Engineer: The target is the ribonuclease E inhibitor RraB from Succinimonas, possibly just one domain of it: MTDKVVMNEEETDEIPLAAIKDVAFFNDLDEIRTESETIVNDLLQDGASPEEVIEIEHFFACTDFNKLEKFVVEIDGIFGENIDIGDAEETEDVDGSTIFTVDFASWHKIDADEIMQEIEKFIPVCNQYDVVYDSWGTQLDDEEDLEEDETAPDDK

The starting nanobody, numbered sequentially along the chain like the target, is: QVKLEESGGGSVQTGGSLRLTCAASGRTSRLFAMGWFRQAPGKEREFVSGIRKSGIVTGYADSVKGRFTISRDNAKNTVDLQMNSLKPEDTAIYYCAAIDYGGDFTREEYYKYWGQGTQVTVSS

Predicted complex (target, then binder):
């Protein structure tokens, strides 16, 4: 038992391969499908019609702005007018590292297979550019109130 | 519909640690982000920390960076805030909150669902 224990603590570089490994781990199509089926079921239970075409927003995250921009360019080339690409946004984590996000809008019936056909096209490109597919959502009036704030109708 | 329940608040001495937990129930699959806010007496409620659904996008207020760590457990449907090196100025009511649709998770106006709050008191 000799004096050789200091190596791991001197290498304080972040985990460079963890970002690539974490991206592929997060971009698991089977898990994304399971979550998407749950979201669709929740929407239908809340009274949405399965024939209703809704706006879907897909949310993406990346630690490298240049990779995110290349990802956006490639997705735009694949989908063209069929997708609306929002502006990239930036936030900071506790380590001073930077996280970049972007969201895409597309339109689909409330149908998990239709939505997954689109996501299945995103994921290979996500993996290529180390982009995490975070989630998708939709802004339906799931509260069904026109006054979606706390105010009573007679006040406003 | 989403319901949020905080737990883990209490009293500790300066330098101590607490772990807050927010349990989410209901339509949690649609949640874009979850976060913690706090309000000290006589002050405006302020952002403490937030986490996106993937768990890779997190954020912290400058006053807590390096001391607090946010994490989520998708199997338990919970979000935790590990608070270390607590100071008297961390004394506040801590609120769990959630966003069901995109937005900036550092801004209070994007949060649709709120917990009841849990008191954290840090004594000298």
């Amino acid at each position: 038992m000799t004096d050789k224990v200091v190596m791991n603590e001197e290498e304080t570089d972040e985990i460079p391969l963890a970002a690539i490994k974490d991206v592929a781990f997060f971009n698991d199509l089977d898990e994304i499908r399971t979550e998407s089926e749950t979201i669709v079921n929740d929407l239908l239970q809340d009274g949405a019609s399965p024939e209703e075409v809704i706006e879907i927003e897909h949310f993406f995250a990346c630690t490298d702005f240049n990779k995110l921009e290349k990802f956006v360019v490639e997705i735009d080339g694949i989908f063209g007018e069929n997708i609306d690409i929002g502006d990239a946004e930036e936030t900071e984590d506790v380590d001073g590292s930077t996280i970049f996000t972007v969201d895409f809008a597309s339109w689909h019936k409330i149908d998990a297979d239709e939505i997954m056909q689109e996501i299945e096209k995103f994921i290979p490109v996500c993996n290529q550019y180390d982009v995490v597919y975070d989630s998708w959502g939709t802004q339906l009036d799931d509260e069904e109130d026109l006054e979606e704030d706390e105010t009573a109708p007679d006040d406003k | 519909q989403v319901k949020l329940e905080e737990s883990g608040g209490g009293s500790v001495q300066t330098g101590g640690s607490l772990r807050l937990t927010c349990a989410a129930s209901g339509r949690t699959s649609r949640l874009f982000a979850m976060g913690w806010f706090r309000q000290a007496p006589g002050k405006e409620r302020e952002f403490v920390s937030g986490i996106r659904k993937s768990g890779i996008v997190t954020g912290y207020a400058d006053s807590v960076k390096g001391r607090f760590t946010i994490s989520r457990d998708n199997a338990k449907n919970t979000v935790d805030l590990q608070m270390n090196s607590l100071k008297p100025e961390d004394t506040a009511i801590y609120y769990c909150a959630a966003i069901d649709y995109g937005g900036d998770f550092t801004r209070e106006e994007y949060y649709k669902y709120w917990g009841q709050g849990t008191q954290v008191t840090v004594s000298s």

Analyst: Every structure and binding outcome here is a prediction, with no experimental measurement behind it.

Engineer: Is Y101I, in the binder's CDR3, a favourable mutation for binding?

Analyst: No, it is predicted to be unfavourable. Y101 rests against the target's loop residue T138, and with isoleucine there the binder has no reliable pose. A shorter, branched side chain probably cannot replace the ring's broad face. The starting design remains the parent sequence.

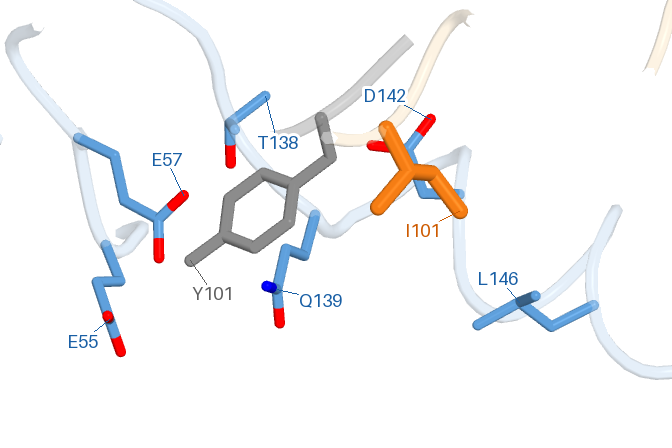
Y101I near the target's E55, E57, T138 and Q139, with the old side chain gray, the new one orange and target residues blue. Each close-up shows one of several predicted models, with close polar atoms joined by dashes; some don't hold up in repeat predictions, and the text doesn't count them.

Engineer: Is G102I, next door, likely to hurt the interaction?

Analyst: Yes, it is expected to hurt badly. G102 only grazes the target's strand residue F59, and the candidate cannot be placed with confidence. Isoleucine may be too bulky here, or the loop may need glycine's backbone freedom.

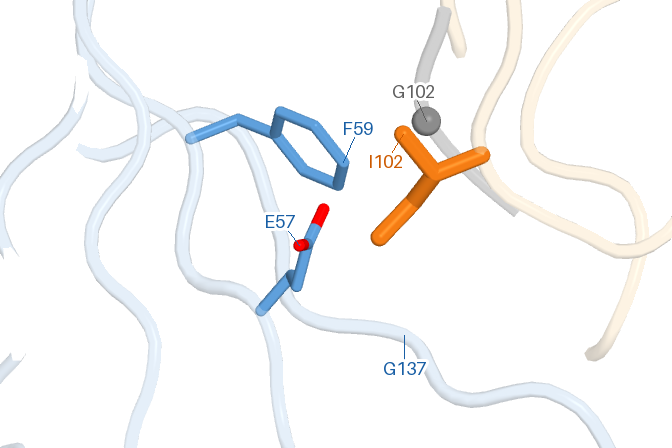
G102I beside the target's E57, F59 and G137.

Engineer: Tell me whether R52K and I56R together, in CDR2, affect binding.

Analyst: They seem to: predicted binding weakens sharply. In the parent sequence, R52 forms a salt bridge with the target's D134 and I56 leans on its V132. The candidate has no dependable pose. Lysine keeps the charge but alters its reach, while arginine brings a charge to a hydrophobic contact. Either could be responsible.

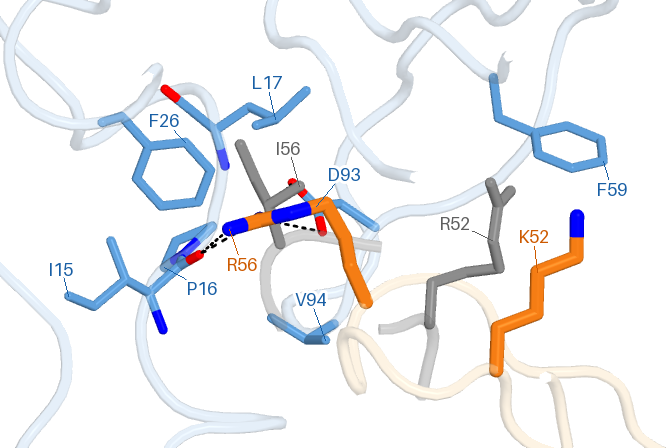
R52K and I56R, with target residues including I15, F26, F59 and V94.

Engineer: With F32L in CDR1, what outcome would you anticipate?

Analyst: A predicted improvement, so this becomes the parent sequence. F32 lies against the target's F59. Leucine keeps that contact and adds the target's G137, while the pose shifts and the binder's R30 meets L43 on a target helix. A smaller hydrophobic side chain may let the binder settle more snugly against the strands.

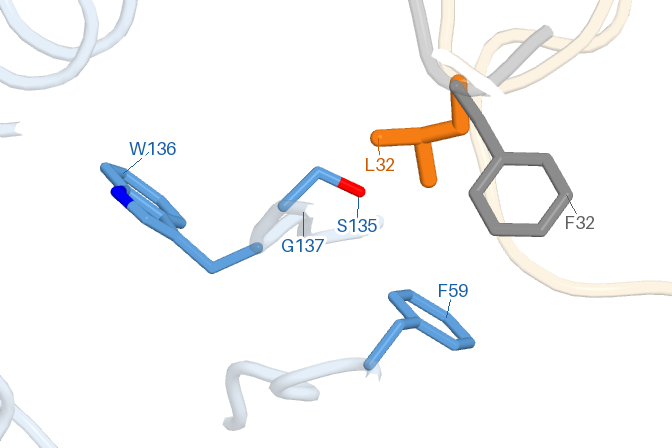
F32L against the target's F59, S135, W136 and G137.

Engineer: Is the CDR2 combination K53P, S54L and G55L favourable?

Analyst: No, it is predicted to be strongly unfavourable. K53 pairs with the target's E35 and touches S135, S54 hydrogen-bonds to the target's D134 through both backbone and side chain, and G55 brushes its V94. No convincing pose survives. The mutations remove a charge, a hydroxyl and a flexible glycine at once, so I cannot single one out.

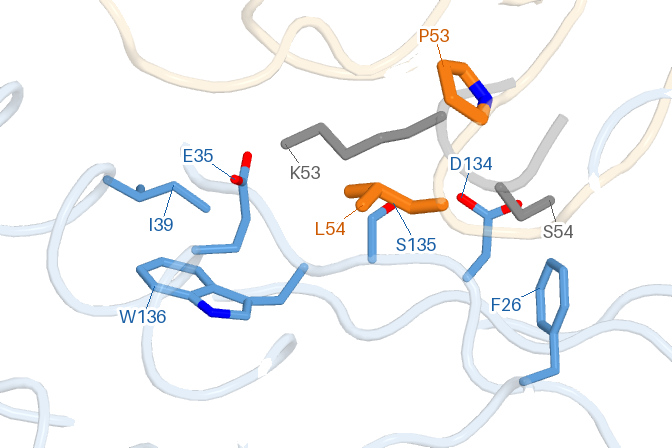
K53P and S54L laid onto the parent sequence's pose, near the target's F26, E35, D134 and S135.

Engineer: Are R52L and T58A in CDR2, with F105T in CDR3, likely to hurt?

Analyst: Yes, the predicted loss is large. R52 now packs against the target's F59, whereas leucine merely skims D134. T58 hydrogen-bonds with the target's T91, E92 and D93, but alanine holds no lasting contact, nor does either residue at 105.

In the shifted pose, the binder's V57 takes over bonds to T91 and E92, and I56 trades the target's V132 for I99. The binder also loses R27's packing on D46 and K53's on S135. The shorter CDR2 side chains may anchor the loop less well.

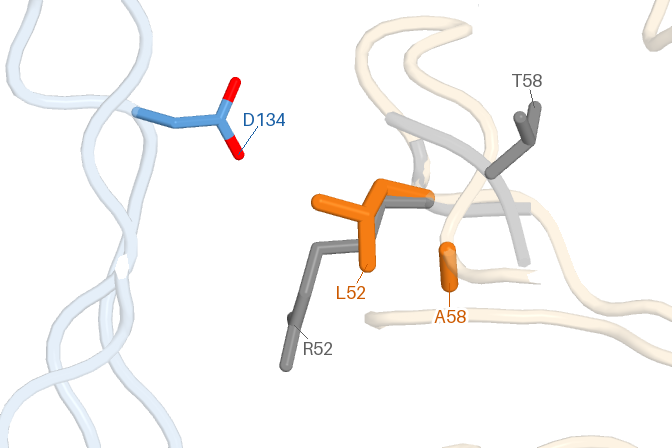
R52L and T58A with the target's D134, the old binder laid onto the new pose.

Engineer: Does G55Y alone affect binding?

Analyst: It seems to: modelled binding is much weaker. Glycine sits lightly by the target's V94, while tyrosine makes only glancing contact with its D13, E14, I15 and F26. The binder moves, gaining a hydrogen bond from Y101 to the target's E55 but losing V57's contact with the target's T101. The ring finds no real seat, and the loop may depend on glycine to bend.

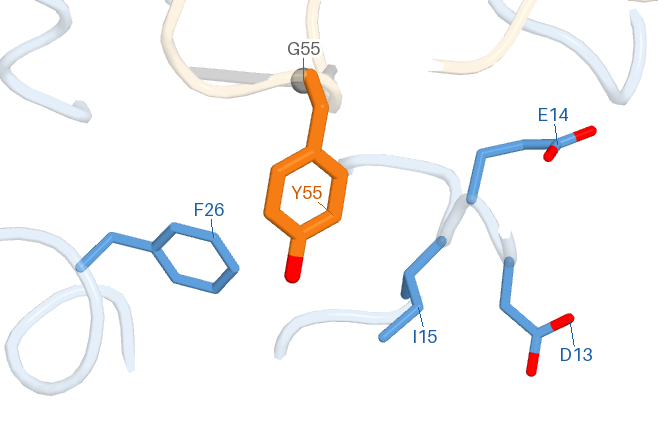
G55Y near the target's D13, E14, I15 and F26.

Engineer: What would you anticipate from K53Q in CDR2, with Y101N and K112N in CDR3?

Analyst: A steep predicted decline. Glutamine at 53 still touches the target's S135 but lacks the salt bridge to E35. Y101 spreads over the target's E57, G137, T138 and Q139, of which asparagine retains only Q139. Position 112 has no stable contact either way, and the shifted binder loses R27's packing on D46. The missing charge and missing ring are both plausible causes.

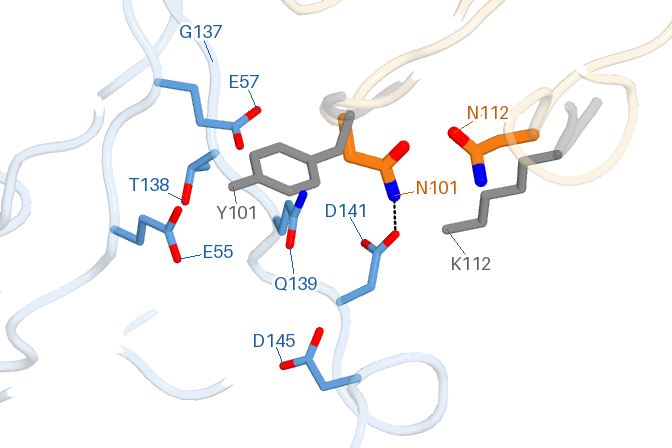
Y101N and K112N, with target residues including E57, T138, Q139 and D141.

Engineer: Are S29Q and L32P in CDR1, plus F105R, favourable?

Analyst: No, they are computed to be very unfavourable. S29 fits against the target's helix at T38 and I39 and hydrogen-bonds to D42, L32 covers F59 and G137, and F105 has no consistent partner. The candidate yields no trustworthy pose. Glutamine could crowd the helix and proline could distort CDR1, but their effects cannot be separated.

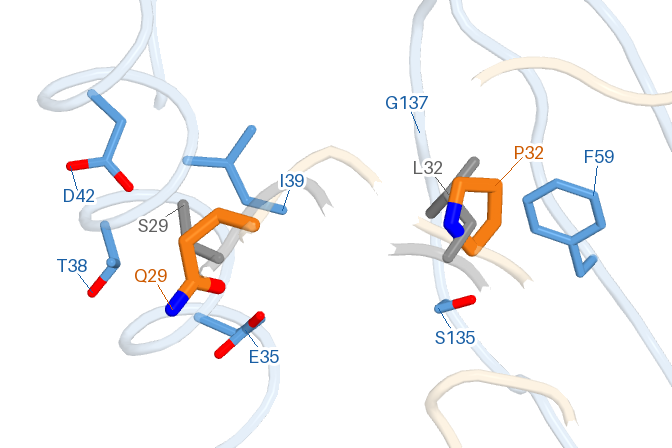
S29Q and L32P near the target's T38, I39, D42, F59 and G137.

Engineer: Is K53Y on its own likely to hurt?

Analyst: Yes, it is predicted to hurt. Tyrosine lies against the target's E35 and S135 but cannot form lysine's salt bridge to E35. The pose also shifts, taking the binder's S29 off the target's T38. This suggests that positive charge serves better here than added surface.

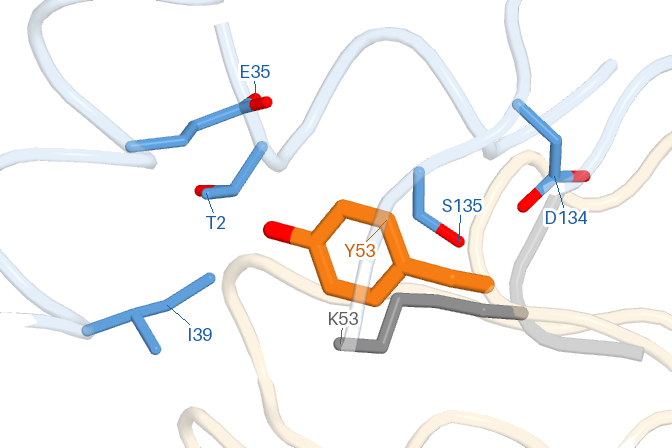
K53Y beside the target's E35, I39, D134 and S135.

Engineer: Tell me whether D100T, in CDR3, affects binding.

Analyst: It seems to: predicted binding improves, and this is the new parent sequence. Both residues only just reach the target's T138, so direct contact does not explain the gain. As the pose adjusts, the binder's R30 gives up a salt bridge with D46 and hydrogen-bonds to the backbone of the target's L140. Removing a negative charge near such an acidic target may help.

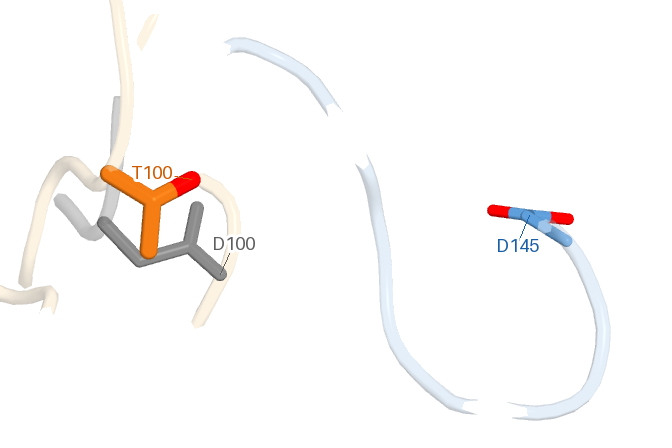
D100T with the target's D145.

Engineer: What would you anticipate from L32F together with Y101W?

Analyst: A large modelled decline. Phenylalanine keeps the target's F59 but loses G137. Tryptophan packs on the target's E57, T138 and Q139 as tyrosine does, yet lacks its hydrogen bond to E55. Elsewhere, the binder's R30 swaps a bond to the T138 backbone for the D46 salt bridge, and T58 bonds to the backbone of E92 and D93. The binder's K53 comes off S135, and I56 off I20. Either mutation could contribute.

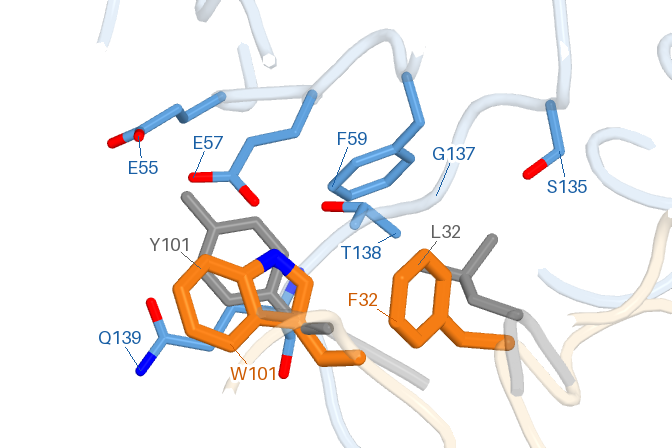
L32F and Y101W, with target residues including E55, E57, F59, G137 and T138.

Engineer: Is L32F favourable by itself?

Analyst: No, it is predicted to be markedly unfavourable. Leucine's fit on the target's F59 and G137 gives way to an uncertain pose. The reversal is therefore damaging without Y101W, which leaves tryptophan's own effect unresolved. Leucine is preferred to phenylalanine both with and without D100T.

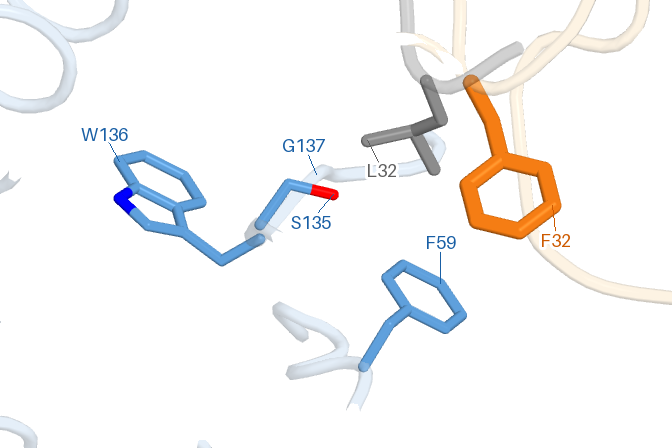
L32F beside the target's F59, S135, W136 and G137.

Engineer: Are L32Y and G102P likely to hurt?

Analyst: Yes, a severe loss is expected. L32 sits on the target's F59 and G137, and G102 passes lightly over E57 and F59, but the candidate has no credible placement. Tyrosine brings back a ring at 32, and proline stiffens CDR3 and removes a backbone hydrogen-bond donor. Both suspicions agree with earlier candidates, though neither is isolated here.

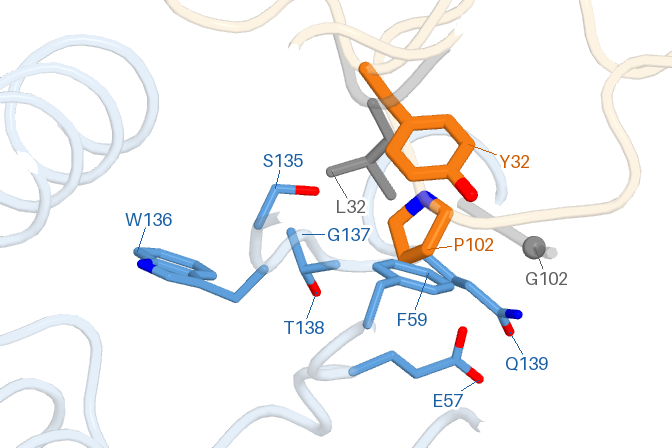
L32Y and G102P near the target's E57, F59, G137 and T138.

Engineer: Do R52W and I56L affect binding?

Analyst: They seem to: computed binding improves, and both enter the parent sequence. Tryptophan keeps arginine's packing on the target's F59 and D134 and extends to its T101. Leucine holds the target's F26 and V132 while letting go of I15 and I20, and the binder's K53 gains a backbone hydrogen bond to D134. A broad ring may suit this strand surface, though the credit belongs to the pair. Positive charge at 52 appears dispensable.

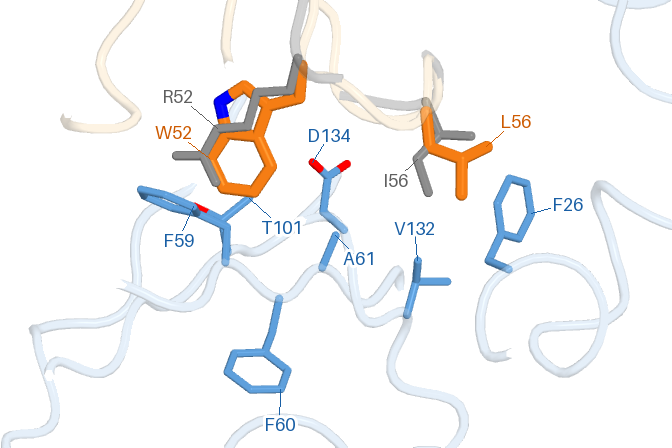
R52W and I56L against the target's F26, F59, T101, V132 and D134.

Engineer: What would you anticipate from R27S in CDR1, L56F and K112I?

Analyst: A predicted improvement, and all are carried forward. Serine gives up arginine's salt bridges to the target's D42 and D46 and its contact with Q45, but still touches D42 and hydrogen-bonds to D46. Phenylalanine keeps the target's F26 and V132 and adds A61, T63 and I99. At 112, a salt bridge to the target's D141 becomes packing against E143.

The pose shifts, so the binder's Q1 hydrogen-bonds to D46 and S29 gains backbone-mediated bonds with T38 and D42, while R30 loses its salt bridge to D142. Fuller hydrophobic packing and a closer fit to the helix may outweigh the lost charge pairs, but no mutation is isolated.

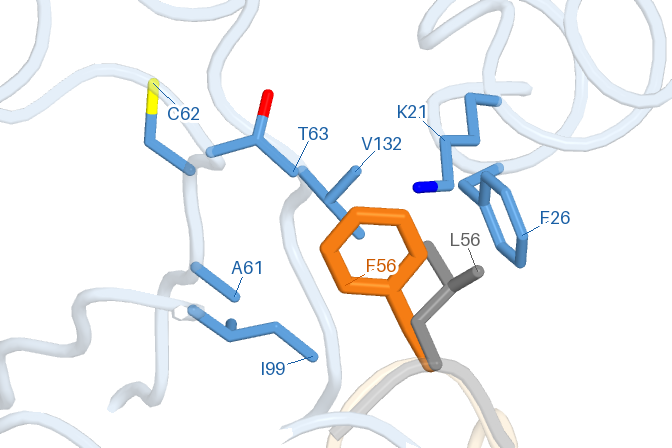
L56F among the target's F26, A61, T63, I99 and V132.

Engineer: Which design is best overall?

Analyst: That candidate, carrying R27S, F32L, R52W, I56F, D100T and K112I. It is predicted to bind far better than the start, with a confidently modelled interface. Its sequence is: QVKLEESGGGSVQTGGSLRLTCAASGSTSRLLAMGWFRQAPGKEREFVSGIWKSGFVTGYADSVKGRFTISRDNAKNTVDLQMNSLKPEDTAIYYCAAITYGGDFTREEYYIYWGQGTQVTVSS

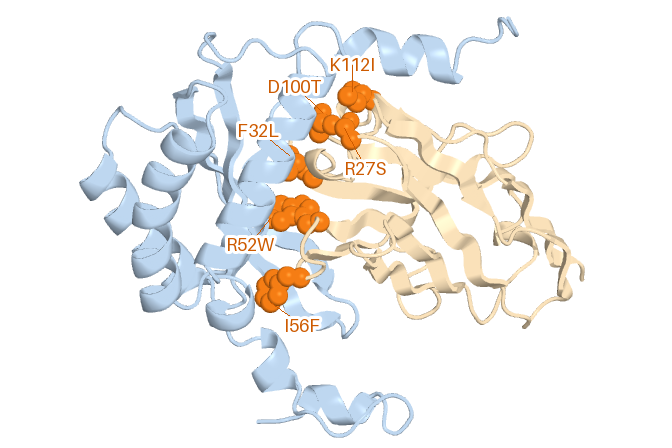
The final complex, with the target pale blue, the binder pale orange and side chains that differ from the start as orange spheres.

Engineer: What does this target want from a binder?

Analyst: The predictions favour hydrophobic cover for its strands, with polar contacts around them. That means leucine at binder position 32 over F59 and G137 and, with evidence only from combinations, tryptophan at 52 and phenylalanine at 56.

In the favoured design, the binder's S27, S29 and R30 hold the helix around D42 and D46. K53 pairs with E35, S54 bonds to D134, and T58 to T91. Y101 packs along T138 and bonds to E55, beside a neutral threonine at 100.

The predictions argue against phenylalanine at 32, bulk in place of G55 or G102, isoleucine at 101, and giving up the charge at 53. Acidic as the target is, the best design sheds several positive residues, so well-placed charge appears to matter more than having plenty of it.